# Substitutions in a nanobody against a DUF615 protein

The target, a DUF615 domain-containing protein from Betaproteobacteria: MATDGDRPSKTQRKKQVHALQDLGAELVELSAEQLAAIELPESLRDAVEAARRITARGARRRQLQYIGKLMRRVDAGPIRAALAALRARPRG

The starting binder, a nanobody: QVQLVESGGGLVQAGGSLRLSCAASGFTDPPSTMYWYRQAPGKEREWVAAINTVDGSTEYADSVKGRFTISRDNAKNTVYLQMNSLKPEDTAVYYCYVFKGTQYWGQGTQVTVSA

Predicted complex (target, then binder):
Amino acid sequence: MATDGDRPSKTQRKKQVHALQDLGAELVELSAEQLAAIELPESLRDAVEAARRITARGARRRQLQYIGKLMRRVDAGPIRAALAALRARPRG
Amino acid sequence: QVQLVESGGGLVQAGGSLRLSCAASGFTDPPSTMYWYRQAPGKEREWVAAINTVDGSTEYADSVKGRFTISRDNAKNTVYLQMNSLKPEDTAVYYCYVFKGTQYWGQGTQVTVSA
């Protein structure tokens, strides 16, 4: 018994992975205080903190890919909501 | 040239409805998440809603749950915010937001809800 149209295509799975990398990149752009306010598994938090210290574009890209891999093991919805809420506060 | 263009704002009586649109253009790859924010005069900007444009999942601020619905049209790279049961407290400039390597904000559209 196959479910028509419910299974993501290979292309859609790649887009989903890319979306997780983008979300991970948003985490990397947070301040240390903001990042501390979001509940994250330890391995993911460590990876994001490491990325914040990388200035070389190639190494940073590889770290963001690794962060995206780690993101597959978590529920991204609560992280997205927490990120959005923290971003709301103006800085000037 | 990247642009986010909001539209659909206006004056509406309390209890009424409005539908906002945000059209995204100029991105090499479509944004993975699109967000709505709002800012009332004299207040901090607050998050309203988000949608994952890939899988359609949505998130809402508590103050708007059950009243507002975010949706998407990926063919047009456009997201919508359906606002029902509007209250004077919803009066604000509503902004579309995307993060793609850096932050992109729209110019905003004014929503005014009269008592």

The site is mostly helical. One stretch of the target, from Gln12 to Glu29, offers the acidic Asp22, Glu26 and Glu29. Another, from Gly77 to Arg89, mixes alanines with arginines. Numbering runs sequentially along each chain, with no antibody scheme.

All structures and binding effects here are computed estimates, untested by experiment.

## Lysine in place of Phe99

The binder's Phe99, in CDR3, rests against the target's Ala25, Glu26 and Glu29. Suppose it becomes lysine: what happens to binding?

It probably weakens. The model cannot place this variant reliably. Lysine looks like a natural partner for the glutamates, but a flat ring may cover this helix surface better than a flexible chain.

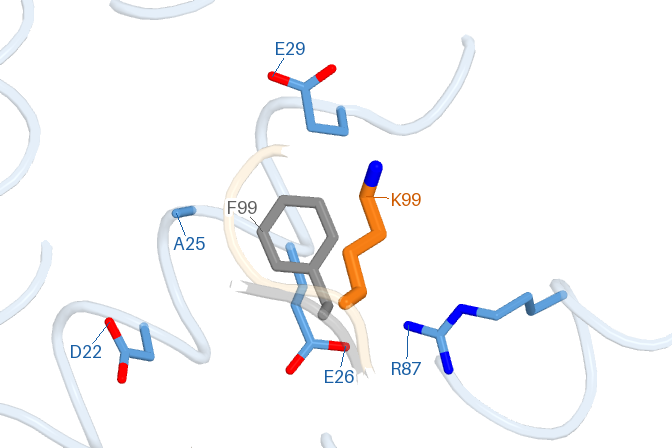
Lysine in place of Phe99, overlaid on the earlier pose near Ala25, Glu26 and Glu29, with the old side chain gray, the new one orange and target residues blue. Dashes in these pictures mark polar contacts in a single prediction; some don't hold up in repeat predictions, and the text doesn't count them.

## Tyrosine in place of Asn52

Asn52, in the binder's CDR2, only grazes the target's Arg80. How does tyrosine here alter the interaction?

The predicted interaction is greatly diminished, and no trustworthy pose emerges. Asparagine may help shape the loop in a way the bulky ring cannot.

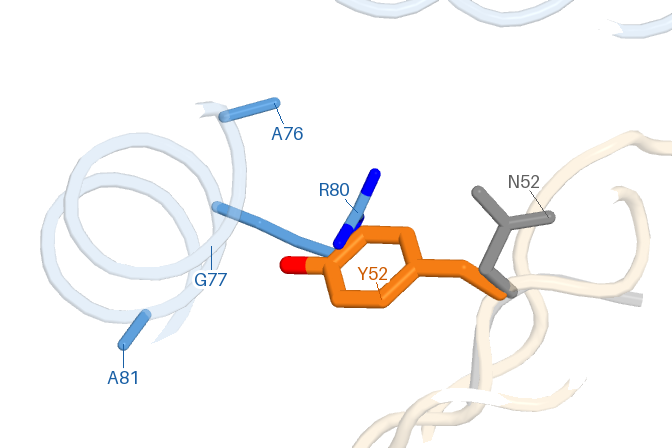
Tyrosine in place of Asn52, overlaid on the earlier pose near Gly77, Arg80 and Ala81.

## Threonine in place of Ser32

In CDR1, the binder's Ser32 touches the target's Ala19 and Asp22, hydrogen-bonding to the latter. With threonine there, how well does the nanobody bind?

Probably much better than before. Thr32 keeps the hydrogen bond and the Ala19 contact, although its packing on Asp22 fades, as does that of the binder's Tyr37 on the target's Ala84. The contacts do not explain the gain; perhaps the branched side chain steadies the loop. This becomes the best design so far.

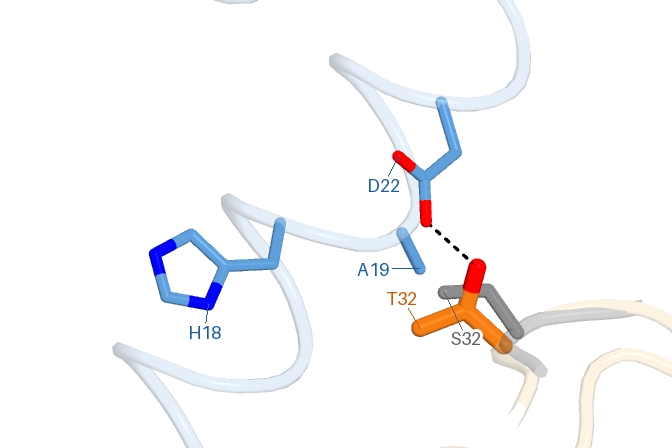
Threonine in place of Ser32, beside the target's His18, Ala19 and Asp22.

## Serine in place of Asn52

Say we put serine at binder position 52, where asparagine brushes the target's Arg80. Gain, loss or no real change?

A large predicted loss. Ser52 still brushes Arg80, and the binder's Ser57 gains a hydrogen bond to it, but the binder's Tyr37 loses one to the target's Arg87. With both smaller and larger replacements faring badly, asparagine's particular shape and amide may be what matters.

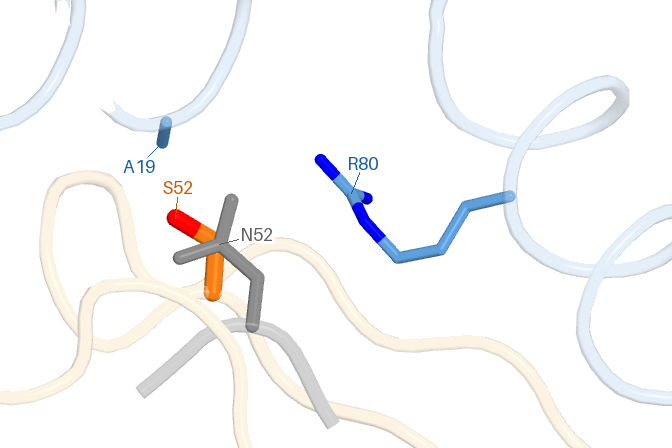
Serine in place of Asn52, with the target's Ala19 and Arg80.

## Lysine in place of Tyr35

The binder's Tyr35, in CDR1, hydrogen-bonds to the target's Glu26 and packs against both Glu26 and Ala84. Does lysine push affinity up or down?

Sharply down, the model predicts, with no dependable pose. Lysine could in principle pair with Glu26, but probably cannot replace a rigid ring spanning the two helical stretches.

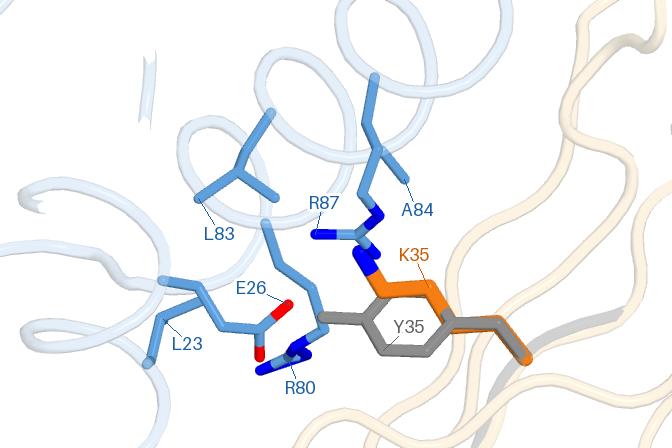
Lysine in place of Tyr35, overlaid on the earlier pose near Glu26, Arg80 and Ala84.

## Leucine in place of Tyr35

Suppose leucine takes over from the same tyrosine, between the target's Glu26 and Ala84. What happens to binding?

It likely weakens a great deal, and the binder's placement is again uncertain. Leucine is hydrophobic, but it is shorter and has no hydroxyl for Glu26, so greasiness alone seems insufficient.

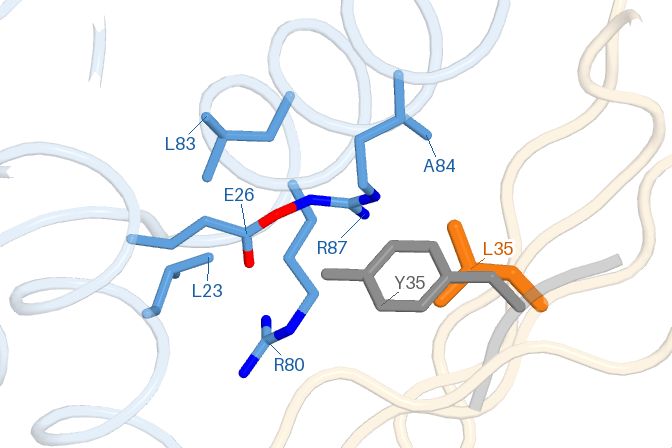
Leucine in place of Tyr35, near the target's Leu23, Glu26 and Ala84.

## Tyrosine in place of Phe99

Tyrosine adds just a hydroxyl to the binder's ring that lies on the target's Ala25, Glu26 and Glu29. How does that alter the interaction?

The modelled interaction is strongly diminished, with no reliable arrangement to inspect. The ring is still there, so the hydroxyl may be hard to accommodate or costly to strip of water.

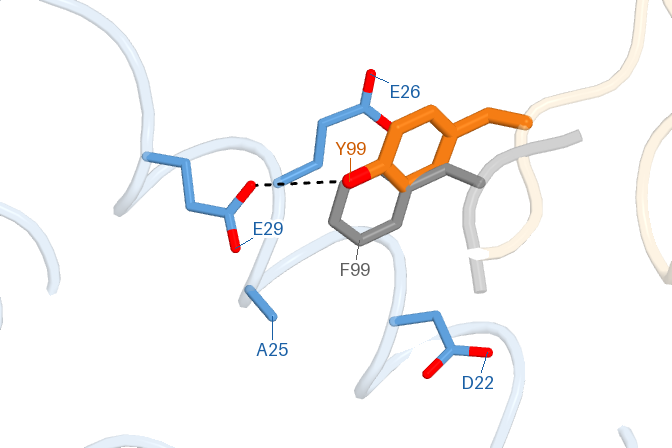
Tyrosine in place of Phe99, near the target's Ala25, Glu26 and Glu29.

## Lysine in place of Phe99, with Thr32 present

The binder now carries Thr32, and Phe99 still contacts the target's Ala25, Glu26 and Glu29. After lysine goes in at 99, how well does it bind?

Probably far less well than the best design so far. The pose remains unresolved, suggesting again that a complementary charge cannot stand in for the nonpolar ring.

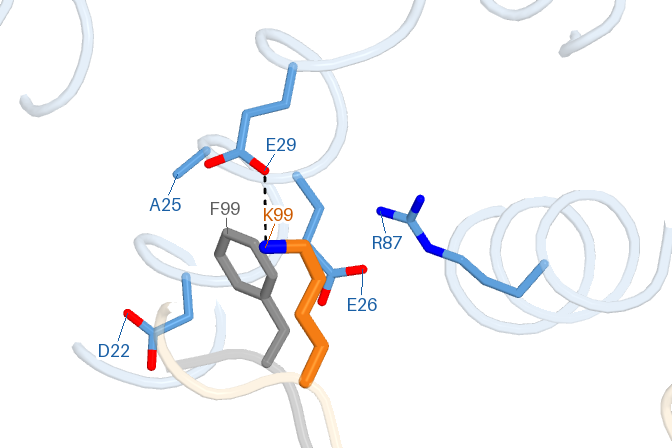
Lysine in place of Phe99 in the Thr32 design, near the target's Asp22, Glu26 and Glu29.

## Aspartate in place of Glu59

Say we shorten the binder's Glu59, a CDR2 residue lying against the target's Gly77 and Ala81, to aspartate. Gain, loss or no real change?

A heavy loss is predicted, and the model settles on no convincing pose. The charge is the same, so length likely matters: glutamate's extra methylene may be needed to reach these small residues.

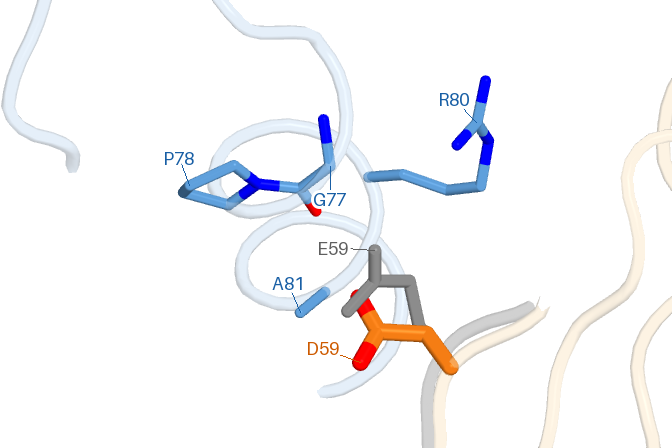
Aspartate in place of Glu59, near the target's Gly77, Arg80 and Ala81.

## Alanine in place of Thr58

Next door in the binder's CDR2, Thr58 has no lasting contact with the target. Does alanine move affinity up or down?

Up, according to the model. Ala58 makes no lasting contact either, so the interface offers no explanation, and any effect is presumably indirect. This step gives the best design so far, carrying Thr32 and Ala58.

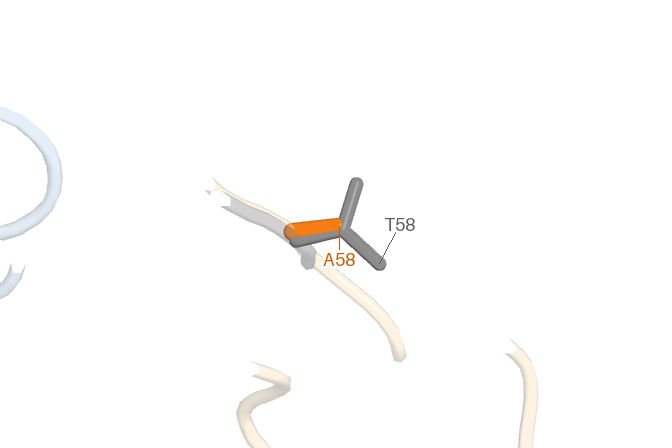
Alanine in place of Thr58, with no target residue close enough to draw.

## Tyrosine in place of Phe99, with Ala58 present

In this design, the binder's Phe99 sits on the target's Glu26 and Glu29. Suppose tyrosine is introduced now: what happens to binding?

It probably weakens a lot. This time there is a pose to read: Tyr99 touches the same glutamates, but the binder's Tyr35 no longer packs on Glu26. A polar group at 99 may unsettle the fit around that glutamate.

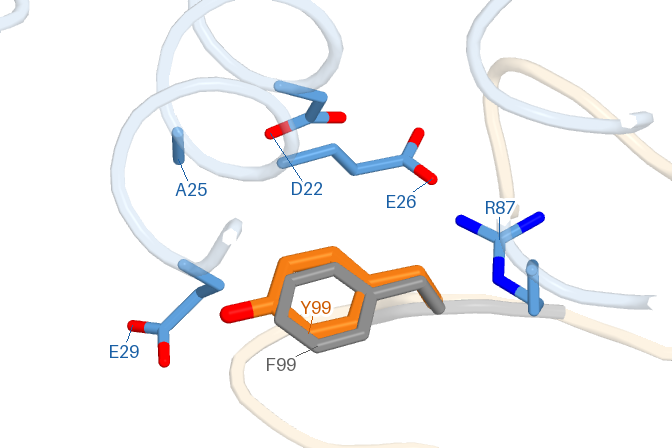
Tyrosine in place of Phe99 in the Ala58 design, beside the target's Glu26 and Glu29.

## Lysine in place of Asn52

The binder's Asn52 now lightly touches the target's Ala19 and Arg80. How does lysine change the interaction?

It is predicted to be much diminished, and the binder finds no clear placement. A positive charge near Arg80 may hurt, but neutral tyrosine and serine also fared badly, so losing asparagine's structural role is the likelier shared cause.

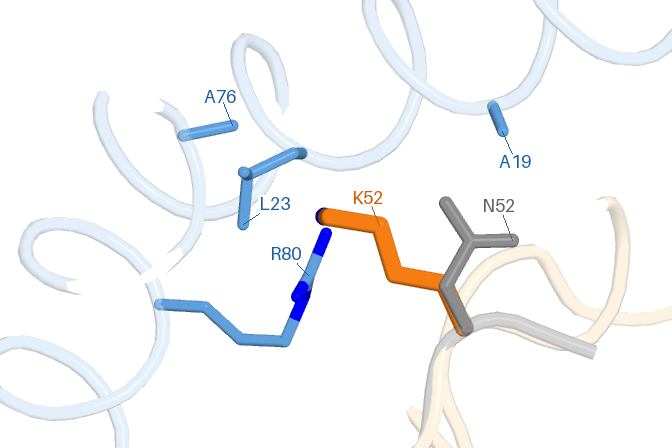
Lysine in place of Asn52, overlaid on the earlier pose near Ala19 and Arg80.

## Serine in place of Tyr35

Serine retains a hydroxyl where the binder's Tyr35 bonds to the target's Glu26 and leans on Ala84. After this substitution, how well does the nanobody bind?

Probably much less well, with no credible pose. Serine's hydroxyl likely falls short of Glu26. Together with lysine and leucine, this suggests the position needs both the ring and its polar tip.

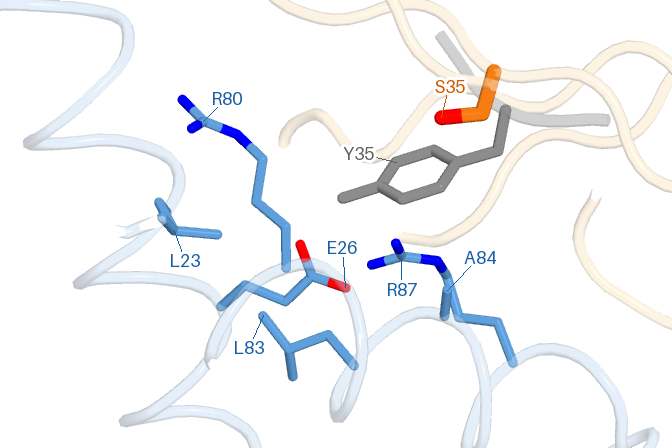
Serine in place of Tyr35, near the target's Glu26, Arg80 and Ala84.

## Glutamate in place of Tyr97

The binder's Tyr97, in CDR3, packs against the target's Arg87 and hydrogen-bonds to it. Say we install glutamate: gain, loss or no real change?

A predicted loss. Glu97 does form a salt bridge with Arg87, but the ring's packing is gone, and the binder's Tyr37 stops packing on that arginine too. The charge pair apparently fails to repay the lost aromatic contact.

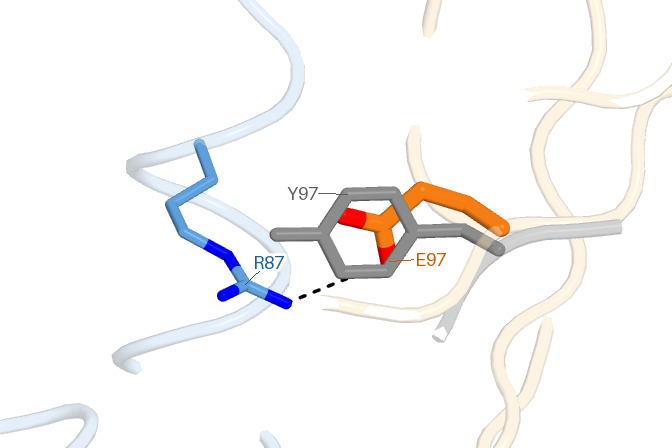
Glutamate in place of Tyr97, beside the target's Arg87.

## Isoleucine in place of Val54

Val54, in the binder's CDR2, nestles against the target's Lys15 and Gln16. Does isoleucine push affinity up or down?

Neither way, the model suggests. Ile54 keeps those contacts and adds a backbone hydrogen bond with the target's Gln12. This edge of the site seems to have room for either branched side chain, and the best design so far keeps valine.

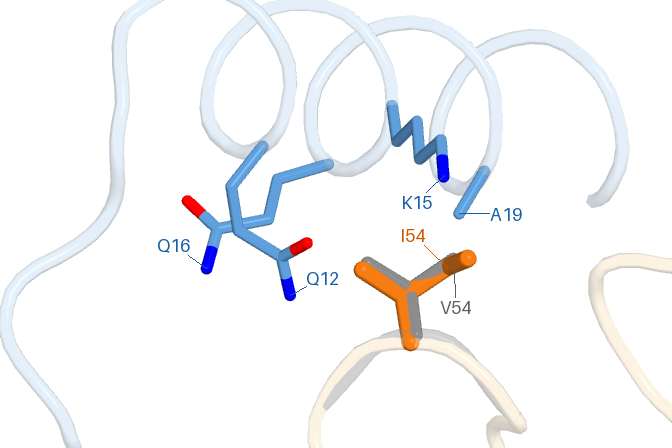
Isoleucine in place of Val54, with the target's Gln12, Lys15 and Gln16.

## Serine in place of Thr33

The binder's Thr33, in CDR1, makes only glancing contact with the target's Glu26 and Arg80. Suppose it becomes serine: what happens to binding?

It likely improves. Ser33 hydrogen-bonds to Arg80, and the binder's framework residue Glu44 gains a salt bridge with the target's Arg89. Dropping the methyl group may free the hydroxyl to turn toward Arg80. The substitution is kept.

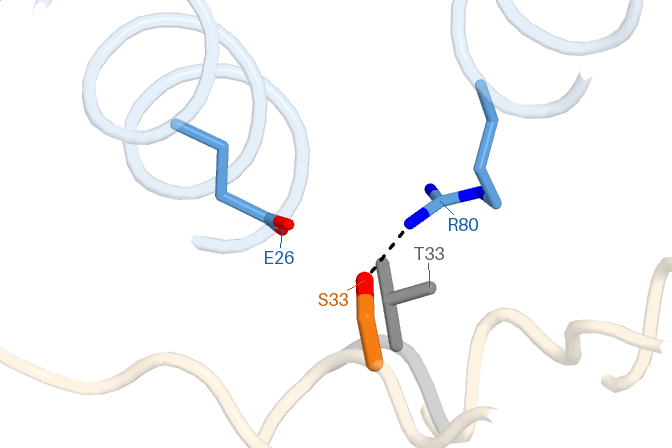
Serine in place of Thr33, with the target's Glu26 and Arg80.

## The resulting design

The best design overall has threonine in place of Ser32, serine in place of Thr33 and alanine in place of Thr58. Its interface is modelled with confidence, and it is predicted to bind far better than the starting nanobody.

Its sequence: QVQLVESGGGLVQAGGSLRLSCAASGFTDPPTSMYWYRQAPGKEREWVAAINTVDGSAEYADSVKGRFTISRDNAKNTVYLQMNSLKPEDTAVYYCYVFKGTQYWGQGTQVTVSA

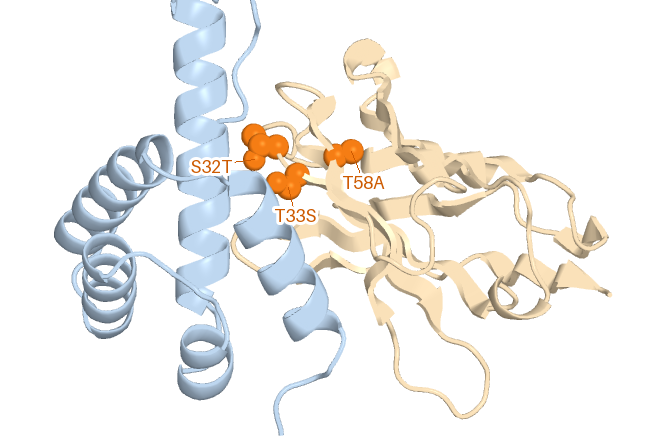
The whole final complex, with the target pale blue, the binder pale orange and the side chains changed from the start as orange spheres.

## What this target wants

The predictions favor aromatic side chains across the helices. The binder's Tyr35 links the target's Glu26 with Arg80 and Ala84, Phe99 covers Glu26 and Glu29, and Tyr97 holds Arg87. The framework's Tyr37 and Trp47 lie over the target's alanine-rich stretch, though neither was varied.

Around them, the model prefers small hydroxyl residues in the binder: threonine at 32 for the target's Asp22, and serine at 33 for its Arg80. The binder's Lys100 and Glu44, also unvaried, form salt bridges with Asp22 and Arg89. In CDR2, the predictions favor asparagine at 52, alanine at 58 and glutamate at 59, with valine or isoleucine at 54.

They argue against trading a ring for a complementary charge, adding a hydroxyl at 99, shrinking Tyr35 or shortening Glu59. They also caution against replacing Asn52, however little of the target it touches.